# Designing a minibinder for a Sulfitobacter HPt domain

The target was the HPt (histidine-containing phosphotransfer) domain-containing protein from Sulfitobacter.

Target sequence: MIDWKRIKVLQDEIGKDDFPDIVEIFVEEVDEIIQSIGGAPDLETLGDTLHALKGSALNLGFSAFADLCQQGELRAADGGAQDVSLAPILQCYAQSKDIFLAGIVNAKCP

Starting binder sequence: SSYSFLEIAFMLSKNGENLYLFYLLLKLAKRRGISKERLAEKIDKIIKKRGLKAEELEDELEEIKKVVKEEDKEEVDELIEVIKIIKNQ

Backbone model:
């Protein structure tokens, strides 16, 4: 679900004081995209959107979410944008976000 | 149609992941009133650790600026300024 080795490396690079705020900004931006595609996705741009979500997800160690975004991206590129199952993608993001935020809270309060 | 920074960075840049991280750091710096020089120091450490090339990053940001939506252009310019500070140090 979450690549905690990637997150640890990123946290060390950014700094423990800044990392939670970076996560908040990331989550704010991805939440907006998720709401947009969850409502009425533009099938012509869905593949590009999933590509970007995959890239940003890998950046923050959301590995399971990134894998589903890649599967949807490949489906859209193969002419099947209308057949992309968004519900599993949105559900995986919601679960990944909950696990991730719980994990960083526990690390701050040893 | 125009694209957000997030979309364009991953469409046009080999360094999309890295540029997106630096964009997030810029947004945080603006929220906290952190100077571009102090942000440049933080980004430079990441550039060196990851073996990135500042000239390549700047060139990619200039290409992104040409196609990114208008409301994101100011932040792209600000990030270009930060990369230039790094190059001059």
């Amino acid at each position: 679900m979450i690549d905690w080795k990637r997150i640890k490396v990123l946290q060390d690079e950014i700094g423990k004081d800044d990392f939670p705020d970076i996560v908040e900004i990331f989550v704010e931006e991805v939440d907006e995209i998720i709401q947009s595609i969850g409502g009425a996705p533009d099938l012509e741009t869905l593949g590009d959107t999933l590509h970007a979500l995959k890239g940003s997800a890998l950046n923050l160690g959301f590995s399971a979410f990134a894998d589903l975004c890649q599967q949807g991206e490949l489906r859209a590129a193969d002419g099947g944008a209308q057949d992309v199952s968004l519900a599993p993608i949105l559900q995986c993001y919601a679960q990944s976000k909950d696990i991730f935020l719980a994990g960083i809270v526990n690390a701050k309060c040893p | 149609s125009s694209y957000s920074f997030l979309e364009i960075a991953f469409m046009l840049s080999k360094n999309g992941e890295n540029l997106y991280l630096f964009y997030l750091l810029l947004k945080l710096a603006k929220r906290r009133g952190i100077s571009k020089e102090r942000l440049a120091e933080k980004i430079d450490k990441i550039i060196k650790k990851r073996g990135l090339k500042a000239e390549e990053l700047e060139d990619e940001l200039e290409e992104i600026k040409k196609v990114v939506k208008e409301e994101d252009k100011e932040e792209v310019d600000e990030l270009i300024e930060v990369i230039k500070i790094i190059k001059n140090q």

Every structure and binding outcome described here was computed rather than measured.

## The middle of binder helix 2

The first mutant, L21A with L24T, was predicted to bind far more weakly than its parent, the starting design. Binder L21 had rested on target L10 and I14, and binder L24 on target I22, I25 and F26. Alanine made no steady contact and threonine reached only target I25, so the shorter side chains probably left this hydrophobic surface poorly covered.

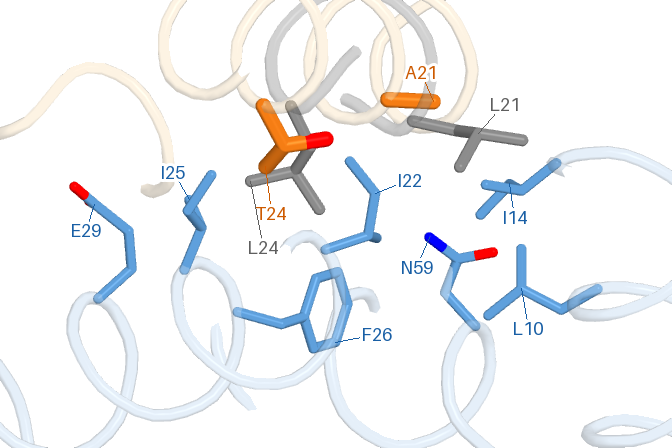
L21A and L24T near target L10, I14, I22, I25 and F26, with old side chains gray, new ones orange and target residues blue. In every panel, a dashed line is a polar contact in that particular model; a bond that most other predictions lack is treated as absent in the text.

L28R with I34L ranked about level with the parent and was not kept. Arginine gave up the leucine's packing on target I22 and I25 but formed salt bridges with target D18 and D21, while binder R32 lost its own bridge to D18. These gains and losses may have cancelled. Binder loop position 34 had no steady target contact in either form.

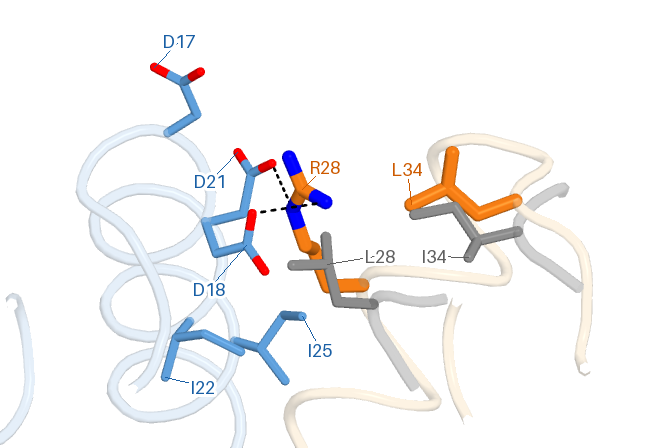
L28R, from the mutant with I34L, beside target D18, D21, I22 and I25.

## Binder helix 1 and its neighbours

L6M with L19I was a better predicted binder and became the parent. Methionine lay against target I33, A52 and S56, just as leucine had, and binder position 19 stayed clear of the target. The flexible methionine may have fitted more comfortably, but the contacts did not explain the gain.

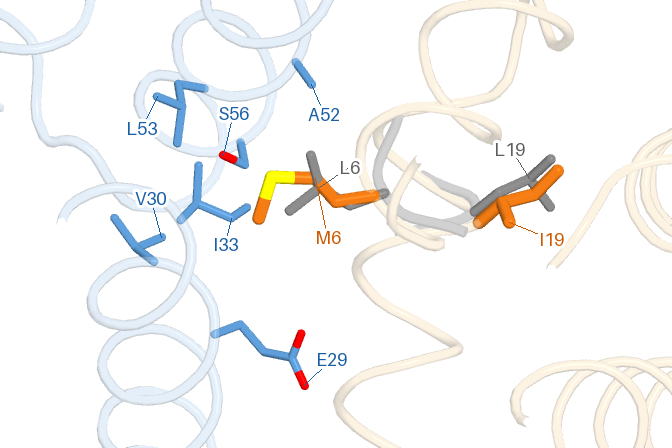
L6M, from the mutant with L19I, near target I33, A52 and S56.

S1T with F10N ranked lower. Binder F10 had covered target A52, G55 and S56 and made a backbone hydrogen bond with target H51, whereas asparagine only grazed the site. Binder position 1 was marginal before and after, which made the lost ring the likelier cause.

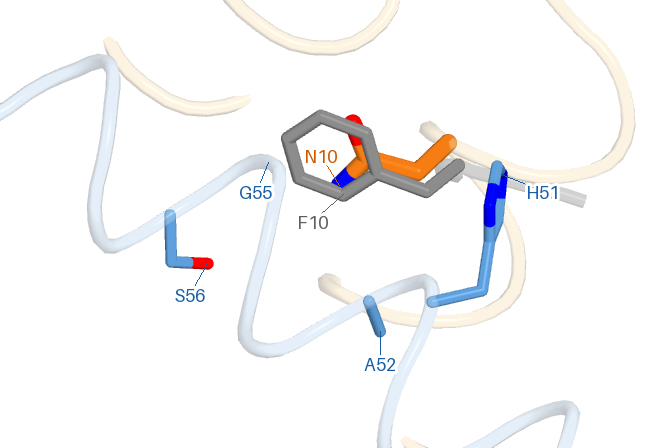
F10N beside target H51, A52, G55 and S56.

Y3H with K49Q left predicted binding about unchanged, and the parent stayed. In the binder's N-terminal loop, histidine preserved the tyrosine's hydrogen bond to target D48 but not its packing on target T45 and D48. On helix 3, glutamine only brushed target E13, where lysine had packed. Neither packing contact appeared essential.

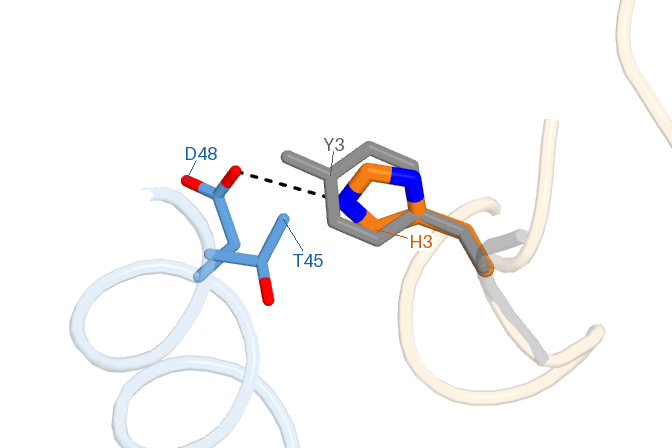
Y3H near target T45 and D48.

F10M with R32M was far inferior by the score. Methionine at binder position 10 still touched target A52, G55 and S56, but the backbone hydrogen bond with target H51 disappeared. On helix 2, binder R32 had formed salt bridges with target D18 and D21 and a hydrogen bond to the backbone of target D17, and its uncharged replacement kept none of them. Either loss could have mattered.

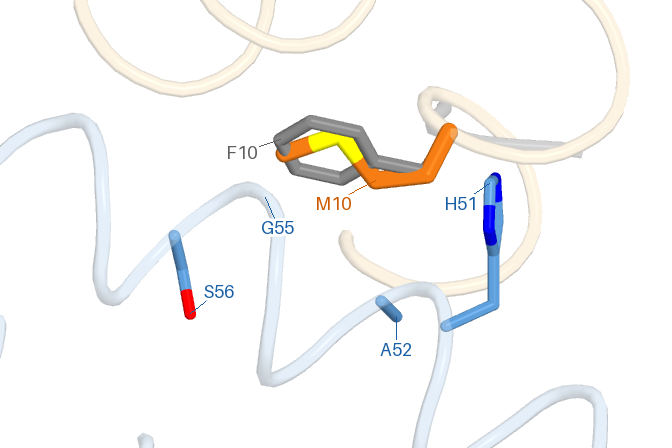
F10M against target H51, A52, G55 and S56.

M6L with K27D was predicted to bind more weakly. The restored leucine held on to target I33 and A52 but missed S56. Binder K27 had lain along target I25, whereas aspartate brought a negative charge close to target E29. That repulsion plausibly added to any cost of undoing the methionine.

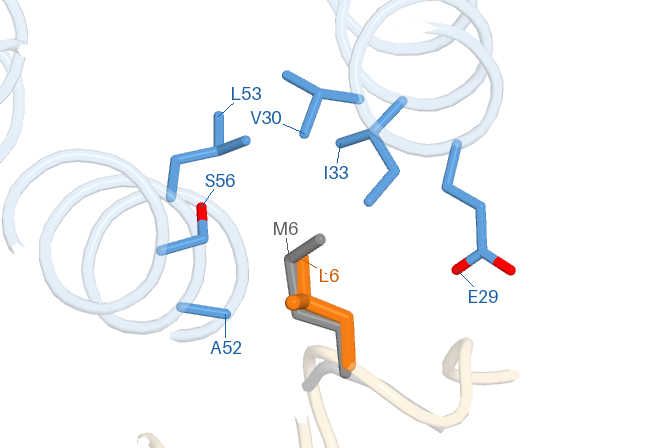
M6L near target I33, A52 and S56.

The mutant carrying F10Y and E17D was predicted to bind more tightly, and both edits were carried forward. Tyrosine retained the phenylalanine's contacts and added hydrogen bonds to target N59 and to the backbone of target G55 and S56. Glycine leaves the backbone accessible, which may suit a flat ring with a polar tip. The shorter binder D17 lost the salt bridge to target R6 and the packing on target N59, though the backbone hydrogen bond with N59 remained. Tyrosine thus looked the likelier contributor, but it was not tested alone.

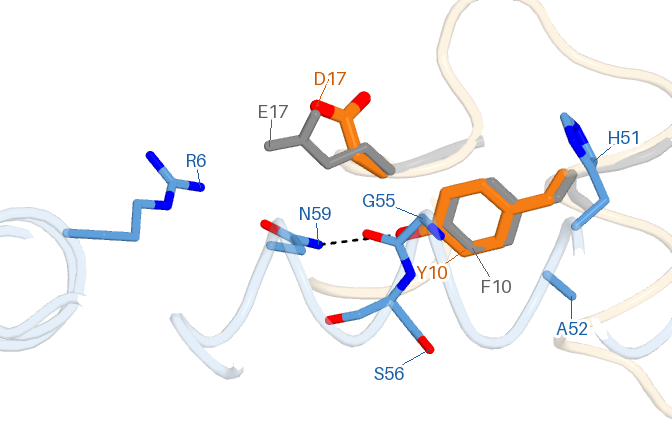
F10Y and E17D with target R6, H51, G55, S56 and N59.

## The surface around target F26 and its charged borders

L24W with K27R ranked far lower. Tryptophan kept the leucine's partners and reached target N59 and L60 as well, while arginine added a salt bridge to target E29. However, binder M6 came away from target S56 and binder Y20 from target F26. The bulky ring may have gained its contacts by displacing its neighbours.

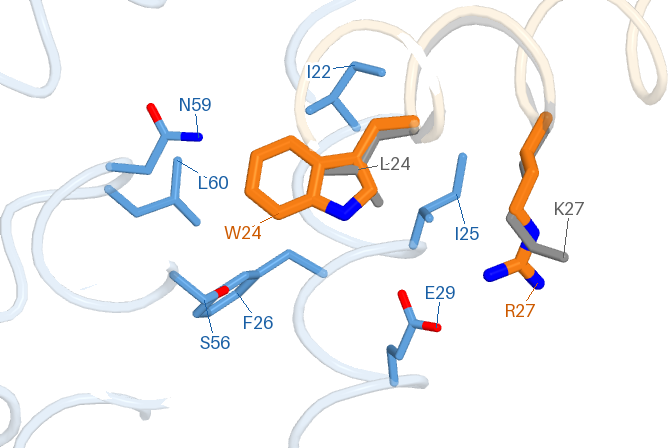
L24W and K27R near target I22, I25, F26, E29, N59 and L60.

S4N, Y20N, L24G and I46R together gave a far poorer predicted binder. Binder Y20 had packed against target F26 and S56 and hydrogen-bonded to target E29, but asparagine scarcely reached F26. Glycine, which also tends to destabilize helices, removed most of the packing at binder position 24. Binder N4 gained contact with target I33, and binder R46 paired with target E13, though close to the positive target R6. These peripheral gains apparently could not offset a hollowed-out centre.

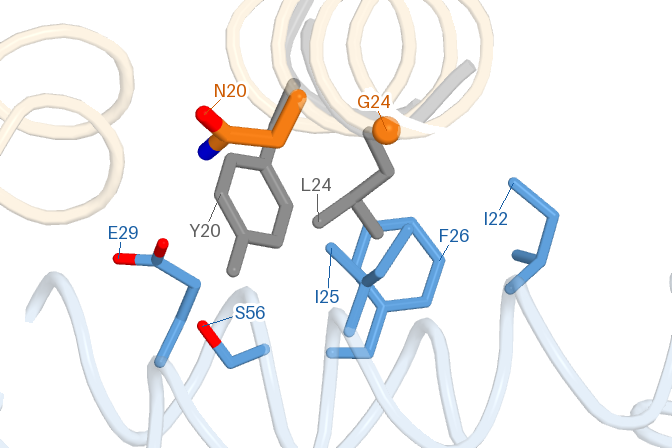
L24G and Y20N opposite target I22, I25, F26, E29 and S56.

R31Q with R50Y was inferior by the score. Binder R31 had lain on target I25 and formed a salt bridge with target E28, whereas glutamine only skimmed I25. On helix 3, tyrosine exchanged the arginine's salt bridge with target E13 for a hydrogen bond and packing, and removed a positive charge near target R6. Binder K49 took over the bridge to E13, so the loss at position 31 may have mattered more.

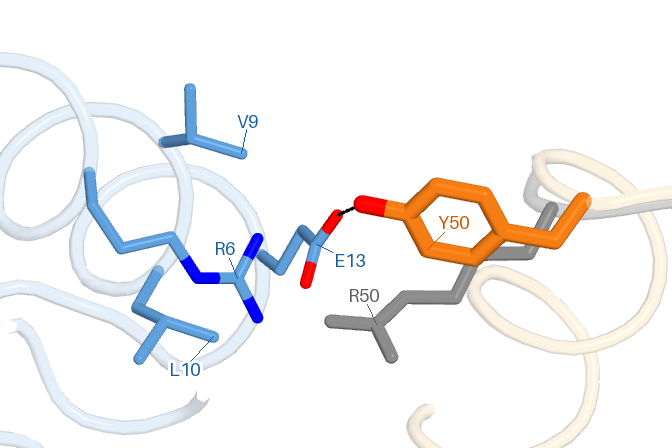
R50Y near target R6, L10 and E13.

Y20H with I46L made little difference to the ranking and was not adopted. Histidine preserved the tyrosine's packing on target F26 and S56 and its hydrogen bond to target E29, suggesting that another polar ring could do the same job. Binder L46 sat more firmly on target E13 than isoleucine had, without evident benefit.

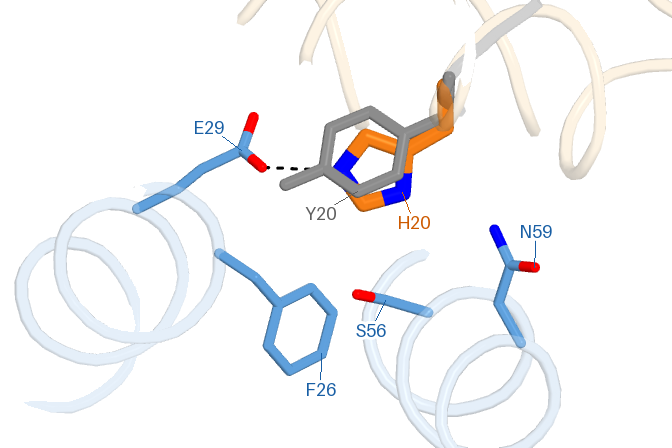
Y20H beside target F26, E29 and S56.

For E7D with L24F, predicted binding was far weaker. On helix 1, aspartate kept the hydrogen bond to target T49 but lost the glutamate's packing on target T49 and A52. Phenylalanine touched target I25, F26 and E29 but no longer I22. Binder M6 and Y10 both lost target S56, so either edit may have unsettled the seating of helix 1.

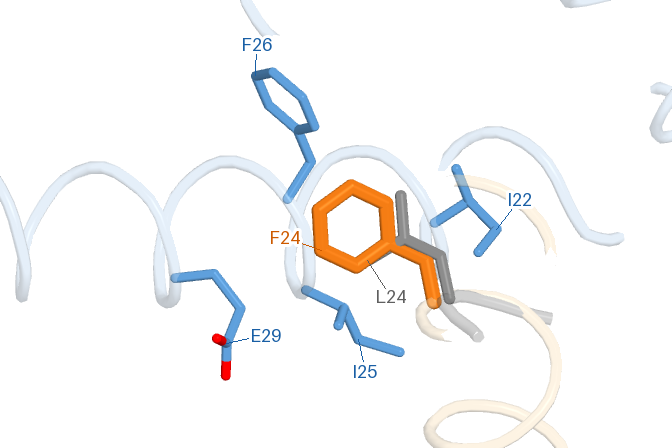
L24F among target I22, I25, F26 and E29.

## The outer edges of the interface

S1P, L28P, K42Y and R50Q ranked far lower as a set, and the complex could not be modelled with confidence. In the parent, binder S1 had been marginal and binder L28 had covered target D18, D21, I22 and I25. Binder K42 and R50 had formed salt bridges with target D18 and E13, respectively. Proline may have disrupted helix 2, and the helix 3 edits removed complementary charges, but no new contacts could be trusted.

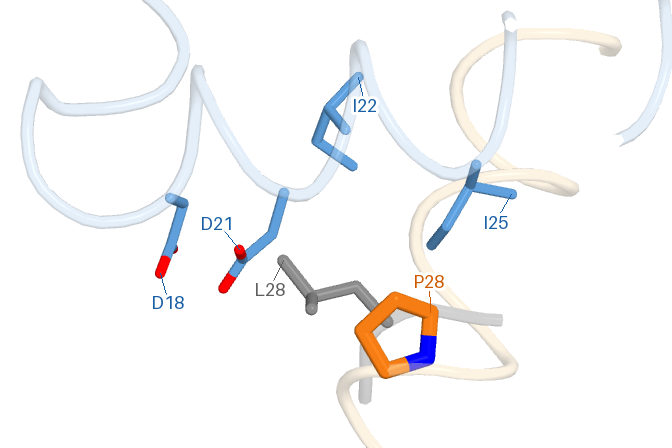
L28P, with the mutant laid onto the parent's pose, near target D18, D21, I22 and I25.

The mutant with Y3H, E7D, Y10W and L28Y was a far poorer predicted binder. Tryptophan touched target A52 and G55 but made none of the tyrosine's hydrogen bonds. Binder H3 lost target D48, binder D7 lost target T49, and the unedited binder M6 lost its packing on target I33, A52 and S56. Binder Y28 gained a hydrogen bond to target D18 but left I25. Helix 1 seemed to have loosened broadly, perhaps because of the larger ring at position 10.

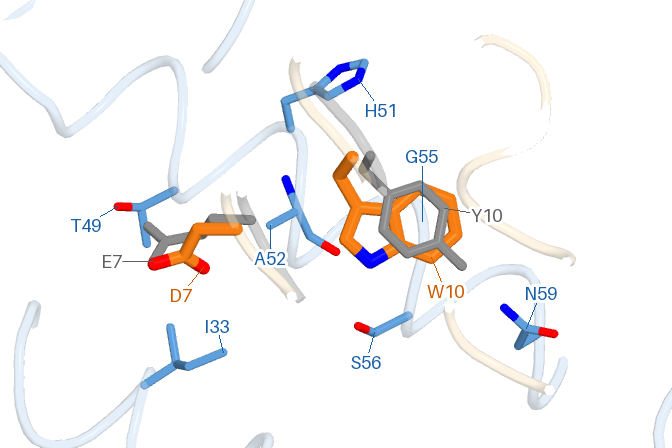
Y10W and E7D facing target T49, H51, A52, G55, S56 and N59.

Y3A with M11Y was predicted to bind more weakly. Binder Y3 had packed on target T45 and D48 and hydrogen-bonded to D48, which binder M11 had also touched. Neither replacement made steady contact, so this end of helix 1 probably lost a useful anchor.

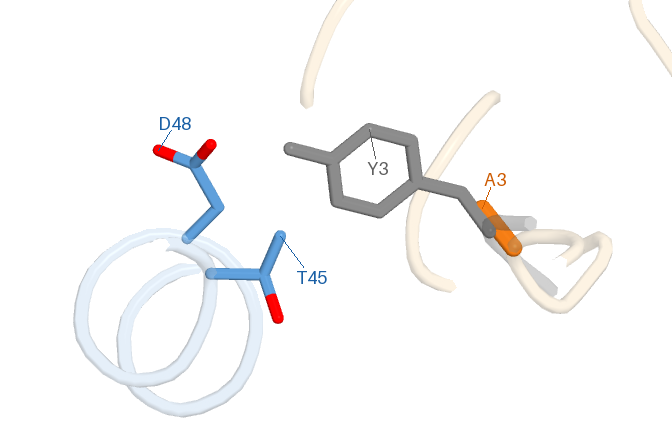
Y3A near target T45 and D48.

L24Y, L28M, R31K and I46F were together far inferior by the score. Binder Y24 lost target I22, and binder M28 lost target I25. Binder K31 paired with target E24 in place of the arginine's contacts with target I25 and E28, while binder F46 gained packing on target E13 and I14. As with the other mutants bearing a ring at position 24, a poor central fit was a plausible cause, though not an isolated one.

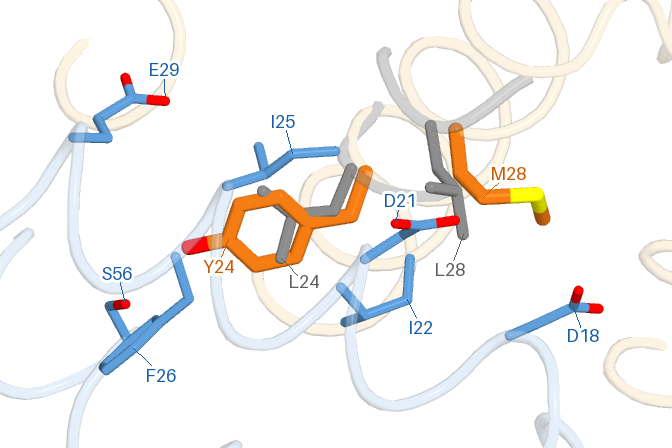
L28M and L24Y opposite target D18, D21, I22, I25 and F26.

I8A, M11N, L28R and K49A ranked higher, and this mutant became the parent. Binder N11 kept the methionine's packing on target D48 and added a hydrogen bond to its backbone. Binder R28 again bridged to target D18 and D21, this time retaining target I22. Binder position 8 made no steady contact, and binder A49 largely withdrew from target E13. Elsewhere, binder M6 reached target F26 and binder L24 reached target L60. Since L28R had brought no gain in its earlier pairing, the credit belonged to the combination.

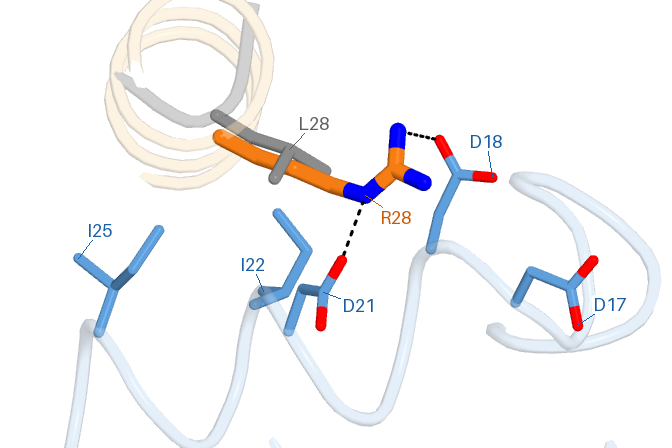
L28R with target D18, D21, I22 and I25.

R31Q with R32M was a poorer predicted binder than this parent. The edits removed the salt bridges from binder R31 to target E28 and from binder R32 to target D21, along with most of R31's packing on target I25. The recently gained contacts of binder M6 and L24 also vanished. Even with binder R28 present, this acidic edge appeared to favor keeping the pair of arginines.

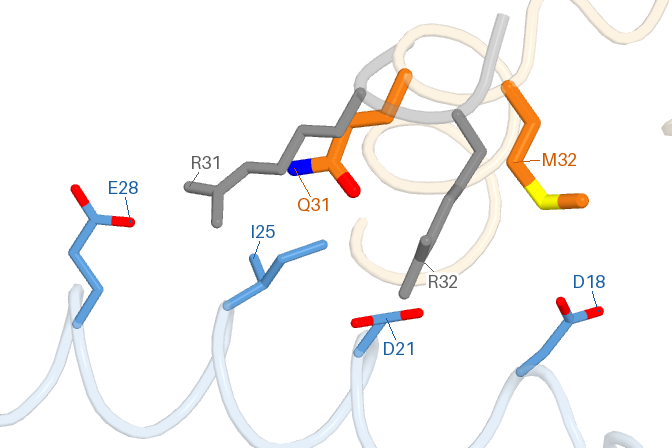
R31Q and R32M near target D18, D21, I25 and E28.

## What the target wants from a binder

The best design carried L6M, I8A, F10Y, M11N, E17D, L19I, L28R and K49A. It ranked far higher than the start, and its interface was predicted with confidence.

Final binder sequence: SSYSFMEAAYNLSKNGDNIYLFYLLLKRAKRRGISKERLAEKIDKIIKARGLKAEELEDELEEIKKVVKEEDKEEVDELIEVIKIIKNQ

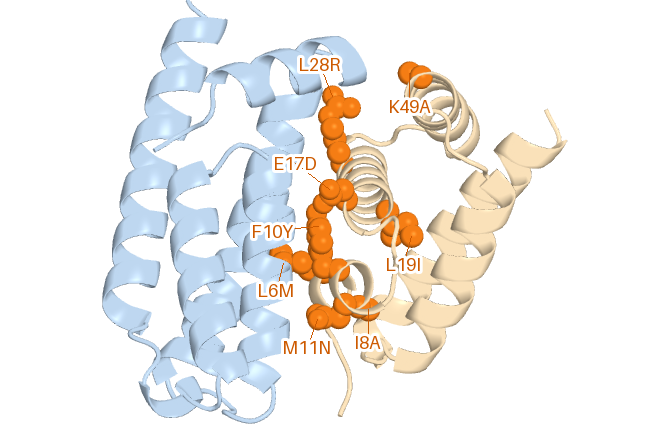
The whole final complex, with the target pale blue, the binder pale orange and side chains that differ from the start as orange spheres.

Because edits were always combined, the preferences at individual positions remain inferences. At the centre, the predictions favor leucine at binder position 24, against target I22, I25, F26 and L60, supported by binder L21 on target L10 and I14. Every mutant with a smaller or aromatic residue at position 24 ranked far lower. Binder position 20 appears to need a polar ring, tyrosine or histidine, that covers target F26 and hydrogen-bonds to target E29.

Along helix 1, the predictions favor methionine at binder position 6 near target I33 and A52, glutamate at 7 against target T49, and tyrosine at 10 over target G55 and S56, reaching N59. Hydrogen bonding to target D48 from binder positions 3 and 11 appears useful.

Around the rim, they favor long, positive side chains at binder positions 27, 28, 31 and 32, facing target D18, D21, E28 and E29, although leucine also served at 28. Binder K42 and R50 supply further salt bridges to target D18 and E13. The predictions argue against an acidic residue near target E29, proline within helix 2, neutralizing the rim arginines, and adding central bulk merely to gain contacts.